# Improving a Nanobody Against the Endoribonuclease YbeY, One Substitution at a Time

The target is YbeY, a bacterial endoribonuclease involved in ribosomal RNA maturation; the chain here comes from Gammaproteobacteria.

Target sequence: MSIELDIQQAELLSDWSLTNVVQQMLDDLLQQLQAEQTYVCAVCLVDEATSAEMNNQYRHKQGATNILSFPYEAMPGVETNLLGDLIICAEVVLAEASAQNKTLEQHMSHLLVHGVLHLLGYDHVTDEQAEIMEQLEIATLAKAGFPNPYLQIDH

The binder is a nanobody, a single antibody domain that reaches its target mainly through three loops, CDR1, CDR2 and CDR3.

Starting binder sequence: QVQLQQSGGGLVQAGGSLRLSCAASGRFFFLYIFGWFRQAPGKEREFVGGISRLGVQTTYADSVRGRFTISRDDAKATVYLQMNSLKPEDTAVYYCATGDPSVRKGRRESDLIWGQGTQVTVSS

The predicted pose of the binder on its target:
Amino acid sequence: MSIELDIQQAELLSDWSLTNVVQQMLDDLLQQLQAEQTYVCAVCLVDEATSAEMNNQYRHKQGATNILSFPYEAMPGVETNLLGDLIICAEVVLAEASAQNKTLEQHMSHLLVHGVLHLLGYDHVTDEQAEIMEQLEIATLAKAGFPNPYLQIDH
Amino acid sequence: QVQLQQSGGGLVQAGGSLRLSCAASGRFFFLYIFGWFRQAPGKEREFVGGISRLGVQTTYADSVRGRFTISRDDAKATVYLQMNSLKPEDTAVYYCATGDPSVRKGRRESDLIWGQGTQVTVSS
């Protein structure tokens, strides 16, 4: 079982690329959770202006955000392996990585796991939901050799 | 809300080709999924094919696979249906449709935004 990522507008975040380690991490997550088929997910990098407009129009929030997820909903009567789309704001991700003392790869890898979990139907509206989702993220990242993303600046 | 304006269609002989267009109004065209449907007289509307956001994946009904191609042009905010090797059985009113990208659960035909339809007639 695997996930195929289609990276769009990669030049907006030229210091980052999908590595084999991150690809295997996402495949392992899919095997753990959904094991039924190969999925396809688009990952589109956007600028702050685009992120802010989408965040306002589709989430009713002001300002750019690091990631927006859009689950794929097939046309009626159509089966598909398309999981959905992740819209990532390059400038926000760069600023967050710097502020949190994370490498770009560490921060992007966490956002990809986070986004894929959202596309799979996980959420963090309640404290219980957030704990479940965060533990999956921590465990998935740890298996790939990435540190716990919820440990803040200085530890 | 996005609105769909269709163009193209008409009368063509069997074995011929037509290209249908579906122009979308509104922002963030790249976030919308699109489908093509058709309805022949006296029959239920049936799915013809679909194209995902960003054009990552296309899907086709078995009856048109290999003959019809869906594409999208994000700069023109337009989806196309290229119909080749047309048969009299392809005669129908063709509709494009899209869904609101903010809908997160279950999509019914009643939830879709529909184009006005265009007639395609394939003579023998």
């Amino acid at each position: 079982m695997s996930i195929e990522l289609d990276i769009q507008q990669a030049e907006l975040l030229s210091d980052w690329s999908l590595t084999n380690v991150v690809q295997q991490m996402l495949d392992d997550l899919l095997q753990q959770l959904q094991a039924e088929q190969t999925y396809v997910c688009a990952v589109c990098l956007v600028d702050e202006a685009t992120s802010a407009e989408m965040n306002n129009q589709y989430r009713h929030k002001q300002g750019a955000t690091n990631i927006l997820s859009f689950p794929y909903e097939a046309m009626p009567g159509v089966e598909t392996n398309l999981l959905g789309d992740l819209i990532i704001c390059a400038e926000v991700v760069l600023a967050e990585a710097s502020a949190q003392n994370k490498t770009l790869e560490q921060h992007m890898s966490h956002l990809l796991v986070h986004g894929v979990l959202h596309l799979l139907g996980y959420d963090h509206v309640t404290d219980e939901q957030a704990e479940i989702m965060e533990q999956l993220e921590i465990a998935t990242l740890a298996k790939a050799g990435f540190p716990n993303p919820y440990l803040q600046i200085d530890h | 809300q996005v609105q769909l304006q269709q163009s193209g269609g008409g009368l063509v002989q069997a074995g011929g080709s037509l290209r249908l267009s579906c122009a979308a109004s509104g922002r963030f065209f790249f976030l919308y999924i699109f489908g093509w449907f058709r309805q022949a007289p006296g029959k239920e509307r049936e799915f013809v094919g679909g194209i995902s956001r960003l054009g990552v994946q296309t899907t086709y009904a078995d009856s048109v696979r290999g003959r019809f191609t869906i594409s999208r042009d994000d700069a023109k905010a337009t989806v196309y249906l290229q119909m080749n090797s047309l048969k009299p059985e392809d005669t129908a009113v063709y509709y494009c449709a899209t869904g609101d990208p903010s809908v997160r659960k279950g999509r019914r035909e009643s939830d879709l935004i529909w184009g006005q339809g265009t007639q395609v007639t394939v003579s023998s």

Residues are numbered sequentially along each chain, not by an antibody scheme. Every structure and every outcome below is computed, not measured, so whether any of these designs really binds is unknown.

The modelled site has three parts. A helix offers the target's Glu53, Met54, Gln57 and Tyr58, which face CDR1. Strands contribute Asp6, Gln8, Phe70, Pro71 and Asp85, near CDR2. A loop running from Tyr72 to Leu82 lies against CDR3 and the binder's framework. The surface is largely greasy, with acidic spots at Glu53, Glu73 and Asp85. In each paragraph, the mutant is compared with the parent, the best design so far. Try to guess each outcome before reading on.

1. The first mutant is I33V+L54M+Q57E. In the parent, Ile33 in CDR1 packs against the target's Tyr72 and Met75. In CDR2, Leu54 only grazes the strands, while Gln57 hydrogen-bonds to Thr80 and Asn81. Predicted affinity stays about level, and the parent is kept. Val33 retains both of its neighbours, Met54 now packs on Gln8 and Asp85, and Glu57 keeps Thr80, loses Asn81 and gains Leu82. Gains and losses may offset each other, but the three effects cannot be separated.

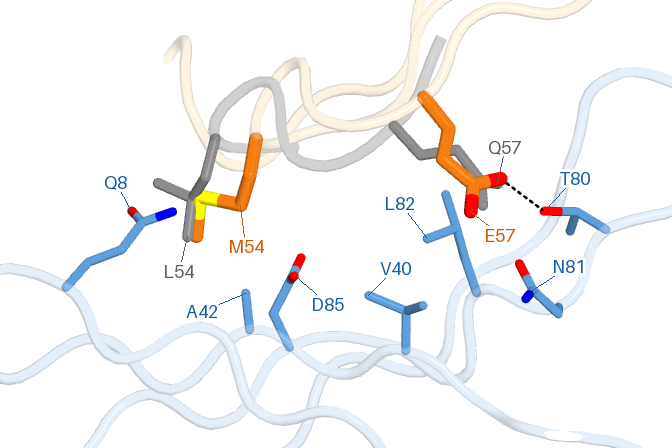
The substitutions Q57E and L54M, with the old side chains in gray, the new ones in orange and target residues including Gln8, Thr80, Asn81 and Asp85 in blue. Here and below, any dashes link polar atoms that lie close in one sampled model; some don't hold up in repeat predictions, and the text doesn't count them.

2. Next comes G99A+R108S+E109Q, all in CDR3. Gly99 has no steady target contact, Arg108 brushes Pro76, and Glu109 packs against that same proline. The prediction barely separates this mutant from the parent, which stays in place. Ala99 still touches nothing steadily, and Ser108 and Gln109 only skim Pro76. Elsewhere, Leu54 gains a backbone hydrogen bond to Gln8, while Arg107 loses its bond to the backbone of Glu73. These positions probably sit too near the edge to matter much.

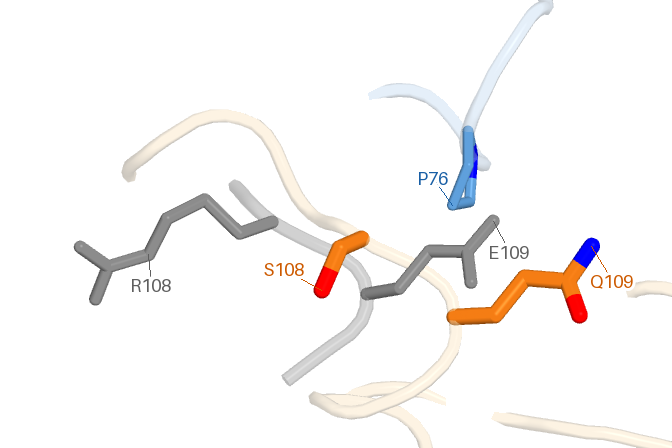
The substitutions E109Q and R108S beside the target's Pro76.

3. The third mutant is R27K+F34D+S102A. Arg27 in CDR1 forms a salt bridge with the target's Glu53, Phe34 lightly touches Met75, and Ser102 in CDR3 skims Tyr58. Again there is no clear change in predicted affinity, and the parent remains. Lys27 preserves the salt bridge, as its matching positive charge would suggest. Asp34 has no steady contact, and Ala102 packs on Tyr58. Some CDR3 contacts with Glu73 and Pro76 disappear, at no visible cost to the ranking.

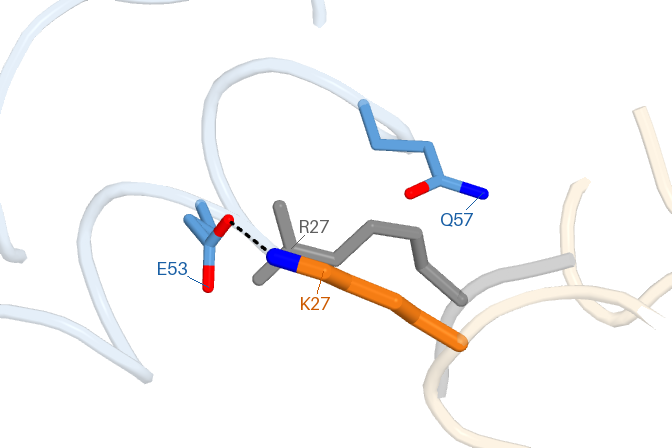
The substitution R27K near the target's Glu53 and Gln57.

4. The next mutant, F30Y+L31I+L112I, changes three greasy residues. Phe30 packs on Met54. Leu31, also in CDR1, sits among Met54, Tyr58, Phe70 and Ile87, and Leu112 in CDR3 packs on Met75 and Pro76. Predicted affinity falls by a large margin, so the parent stands. The model cannot place this mutant reliably, which leaves no new contacts to interpret. Nothing here shows which substitution does the damage.

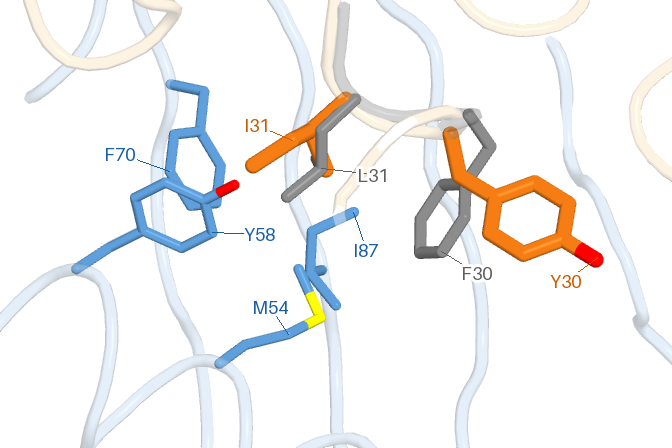
The substitutions L31I and F30Y, laid onto the parent's pose, with the target's Met54, Tyr58, Phe70 and Ile87.

5. L31Y tests one of those positions alone, exchanging the same leucine for a larger, aromatic residue with a hydroxyl group. The mutant comes out plainly behind in the prediction and is not carried forward. Its pose is uncertain too, so the contacts offer no explanation. One inference is that tyrosine's extra size and polarity suit this greasy neighbourhood poorly.

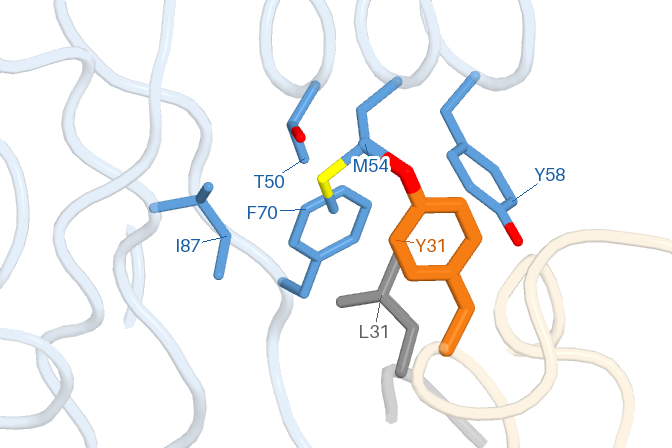
The substitution L31Y near the target's Met54, Tyr58, Phe70 and Ile87.

6. R53Q removes a charge from CDR2. Arg53 hydrogen-bonds to the backbone of the target's Phe70 and Pro71 and forms a salt bridge with Asp85. Surprisingly for such a well-connected residue, the prediction shows no real difference, and the parent is retained. Gln53 still packs on Asp85 and hydrogen-bonds to it. That remaining polar contact may make up for much of the lost charge pairing.

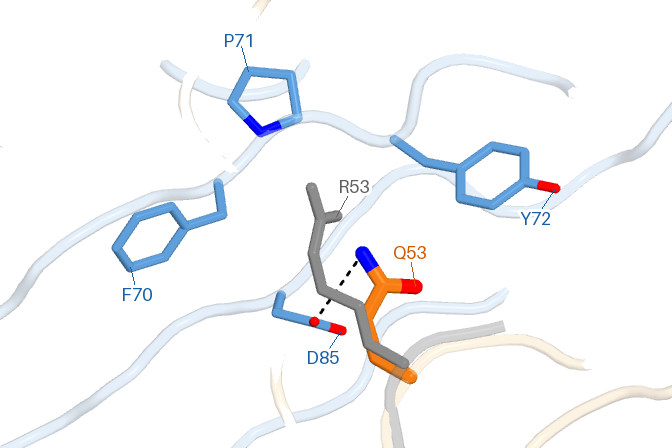
The substitution R53Q beside the target's Phe70, Pro71, Tyr72 and Asp85.

7. F28Y adds only a hydroxyl group to a CDR1 aromatic. Phe28 packs against Glu53, Met54 and Gln57 on the target's helix. Predicted affinity drops clearly, and the parent holds its place. No dependable pose emerges, so the new contacts are unknown. The added polarity may be unwelcome where the parent uses a purely nonpolar ring.

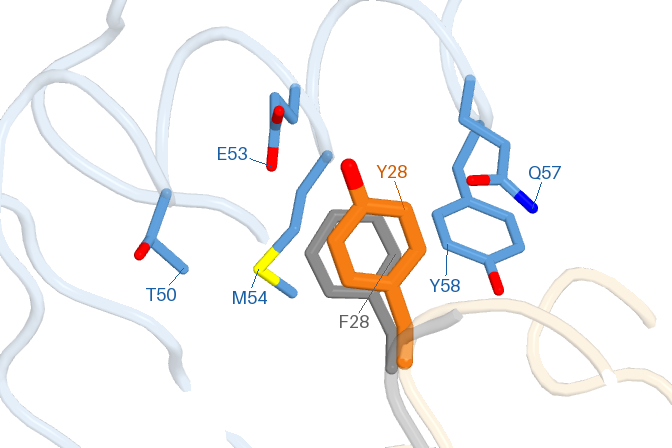
The substitution F28Y, laid onto the parent's pose, near the target's Glu53, Met54, Gln57 and Tyr58.

8. E109Q returns by itself. The glutamate packs on the target's Pro76, and the substitution removes its negative charge while nearly preserving its size. The two designs are predicted to be about equal, so the parent does not change. Gln109 packs on the same proline, and Arg104 picks up a contact with Pro71. Proline offers no charge for glutamate to pair with, which may be why losing that charge matters little.

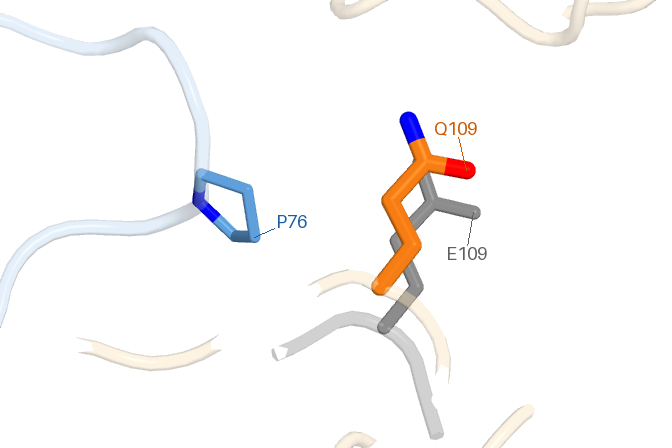
The substitution E109Q against the target's Pro76.

9. F28N goes back to the CDR1 phenylalanine that packs on Glu53, Met54 and Gln57, this time replacing it with a small polar side chain. The mutant ranks plainly lower, and the parent is kept. Once more the modelled placement is too uncertain to read contacts from. Like tyrosine, asparagine brings polarity to this position, and it also gives up the ring.

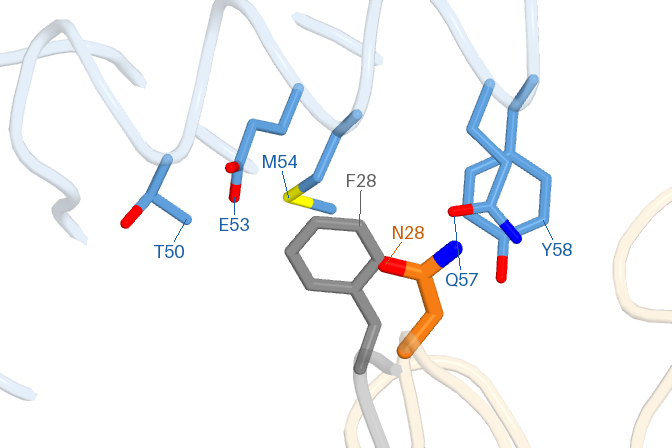
The substitution F28N, laid onto the parent's pose, near the target's Glu53, Met54, Gln57 and Tyr58.

10. V103I slightly enlarges a CDR3 side chain that merely skims the target's Glu73. Predicted affinity is essentially unchanged, and the parent continues. Ile103 touches Glu73 just as lightly. A little extra greasy bulk probably has nothing to grip here.

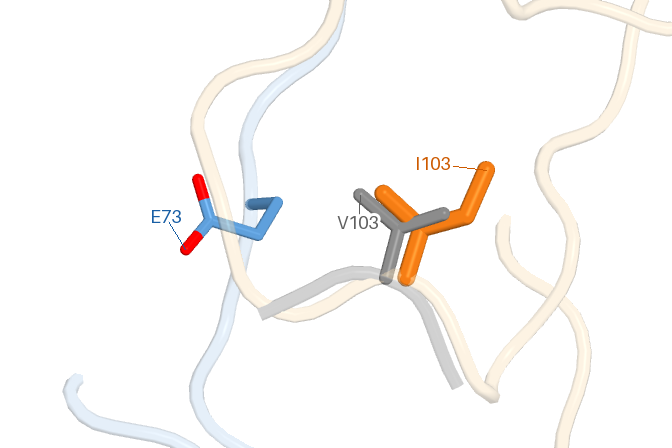
The substitution V103I near the target's Glu73.

11. L54F+P101Q+G106Y combines CDR2 and CDR3. Leu54 grazes Gln8, Ala42 and Cys44, Pro101 packs on Tyr58, and Gly106 makes a backbone hydrogen bond to Glu73. Despite the added bulk, the mutant ranks level with the parent, which is kept. Phe54 now packs broadly across the strands, from Gln8 to Ile87. Gln101 stays on Tyr58, and Tyr106 packs on Glu73. However, backbone hydrogen bonds from Lys105 and Gly106 to Glu73 are lost, which may offset the gains.

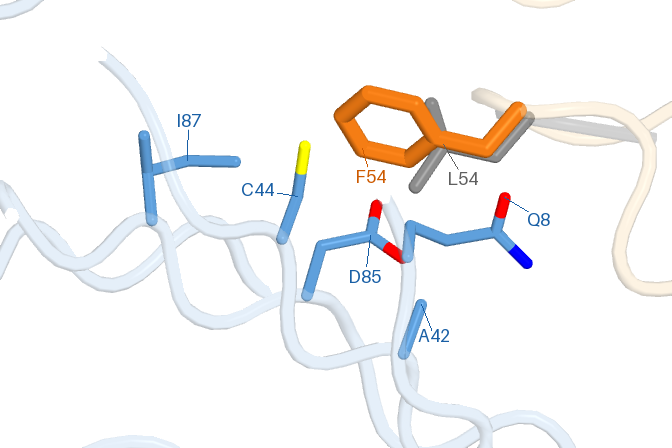
The substitution L54F over the target's Gln8, Ala42, Cys44, Asp85 and Ile87.

12. R107L exchanges a charged CDR3 residue for a greasy one. Arg107 packs on the target's Glu73 and hydrogen-bonds to its backbone, so the substitution gives up an apparently good contact. Predicted affinity rises clearly, and R107L becomes the new parent. Leu107 still packs on Glu73, Ile33 reaches Ala74, and Leu54 gains contacts with Gln8 and Asp85. A plausible reason is that leucine can pack here without the cost of drawing a charge away from water.

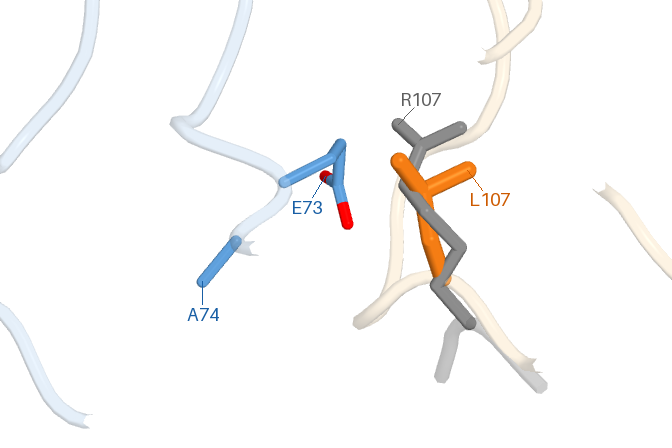
The substitution R107L beside the target's Glu73 and Ala74.

13. F34M+R104P+K105G is built on that parent. Phe34 brushes Met75, Arg104 lies close to the target's Arg59, a like charge, and Lys105 only skims Glu73. This mutant comes out clearly ahead in the prediction and becomes the parent. Met34 still brushes Met75, Pro104 lightly touches Glu73, and Gly105 makes a backbone hydrogen bond to Glu73. Relief from the repulsion at Arg59 is a reasonable explanation, but the three substitutions were never separated.

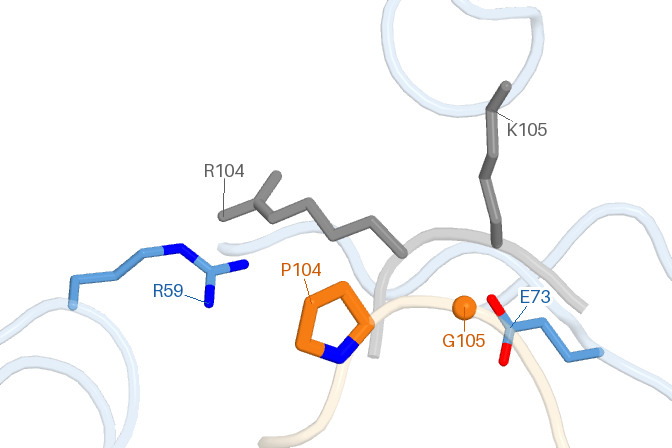
The substitutions R104P and K105G near the target's Arg59 and Glu73.

14. Q57E now appears alone in the improved parent. Gln57 hydrogen-bonds to Thr80 and Asn81 and packs on Leu82. The predicted loss is large, and the parent stays. Glu57 keeps only the packing on Leu82. The new negative charge may fit this loop badly, although the same substitution brought no visible penalty within the first mutant, where the surroundings and accompanying changes differed.

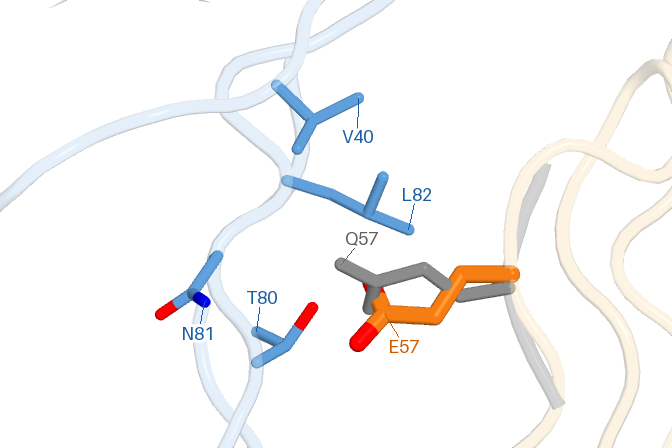
The substitution Q57E near the target's Val40, Thr80, Asn81 and Leu82.

15. G35A+S52R+T98N enlarges three small residues. Gly35 and Thr98 graze Met75, while Ser52 grazes Tyr72 and Leu82. The mutant falls far behind in the prediction and is set aside. Its pose is unreliable, so the contacts do not explain the result. Crowding is one possibility, but no single substitution can be blamed.

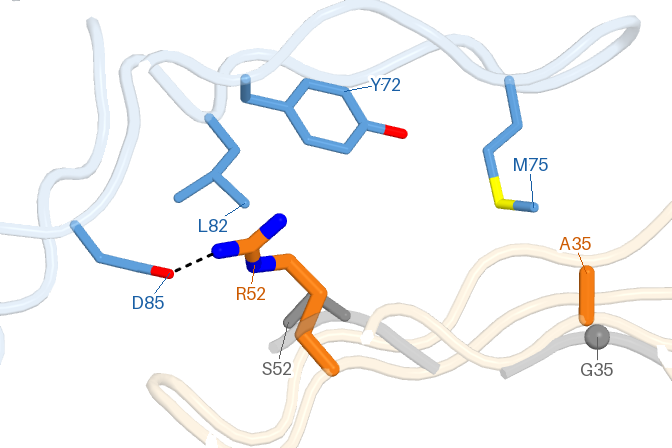
The substitutions S52R and G35A near the target's Tyr72, Met75, Leu82 and Asp85.

16. G106Q gives a side chain to a CDR3 glycine whose backbone hydrogen-bonds to Glu73. Predicted affinity improves clearly, and the mutant becomes the parent. The side chain of Gln106 hydrogen-bonds to the backbone of the target's Met75 and Val78. Glu73 is not abandoned: Asp100 now makes a backbone hydrogen bond to it, and Arg53 packs on it. The likely benefit is an uncharged polar group that can bond with exposed backbone.

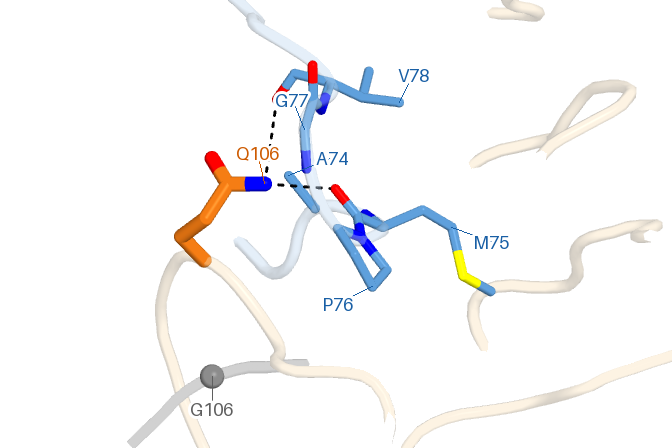
The substitution G106Q, with the old binder laid onto the new pose, near the target's Ala74, Met75, Pro76, Gly77 and Val78.

17. I33R places a positive charge in CDR1, where Ile33 packs on Glu73, Ala74 and Met75. An acidic neighbour makes the idea look attractive. Yet predicted affinity falls sharply, and the parent remains. Arg33 does form a salt bridge with Glu73, but packing on Ala74 is lost, as are Phe47's contact with Met75 and Pro104's with Pro71. The new charge pair probably cannot repay the loss of a greasy fit.

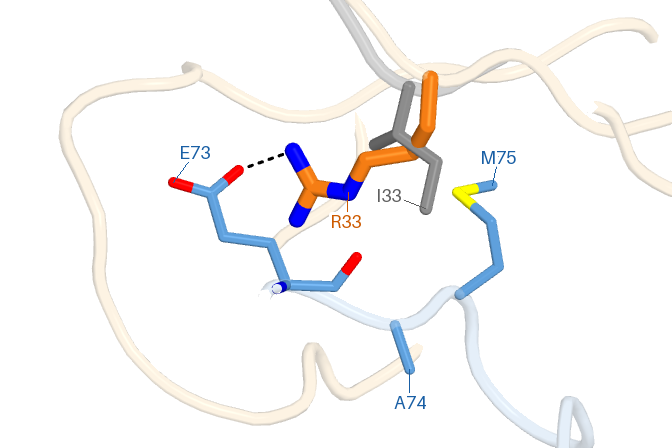
The substitution I33R beside the target's Glu73, Ala74 and Met75.

The best design overall is therefore the sixteenth mutant, carrying R107L, F34M+R104P+K105G and G106Q. It is predicted to be far better than the starting binder, with a confidently modelled interface.

Final binder sequence: QVQLQQSGGGLVQAGGSLRLSCAASGRFFFLYIMGWFRQAPGKEREFVGGISRLGVQTTYADSVRGRFTISRDDAKATVYLQMNSLKPEDTAVYYCATGDPSVPGQLRESDLIWGQGTQVTVSS

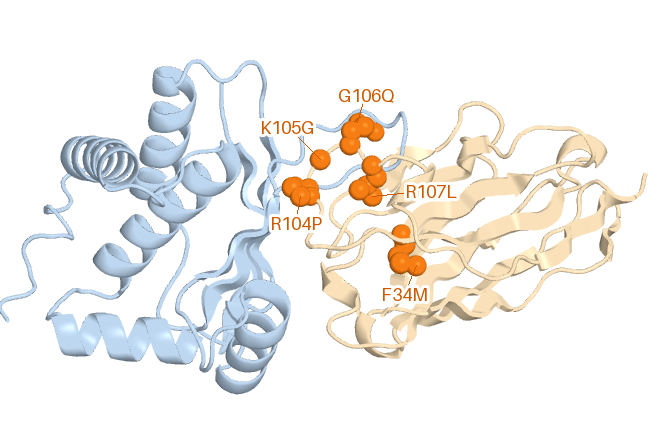
The whole final complex, with the target in pale blue, the binder in pale orange and the side chains that differ from the start as orange spheres.

What does this target want from a binder? Against the helix, the predictions favor a nonpolar aromatic at position 28, since both tyrosine and asparagine rank lower there. They also favor leucine at 31 over tyrosine. Phe30 and Leu112 look worth keeping, though they were changed only alongside Leu31. At 27, a positive charge suits Glu53, and lysine appears able to stand in for arginine.

Around the loop, position 33 calls for a greasy side chain: valine is tolerated in a combination, whereas arginine is strongly disfavored even with a salt bridge. Leucine at 107 outranks arginine, and glutamine at 106 does well by bonding to the loop's backbone. Proline at 104 and glycine at 105 belong to a successful combination, so their separate value is unknown. Gln57 is best left uncharged in the final setting, though the case against glutamate is less clear in the original one.

Other positions are more forgiving. Arg53 makes many contacts, yet glutamine matches it in the starting design, and changes at 103 and 109 hardly matter. Enlarging Gly35, Ser52 and Thr98 together is best avoided. The broader lesson is that an acidic residue on the target does not automatically call for a positive charge: at Glu73, the predictions favor greasy packing and backbone hydrogen bonds over an added arginine.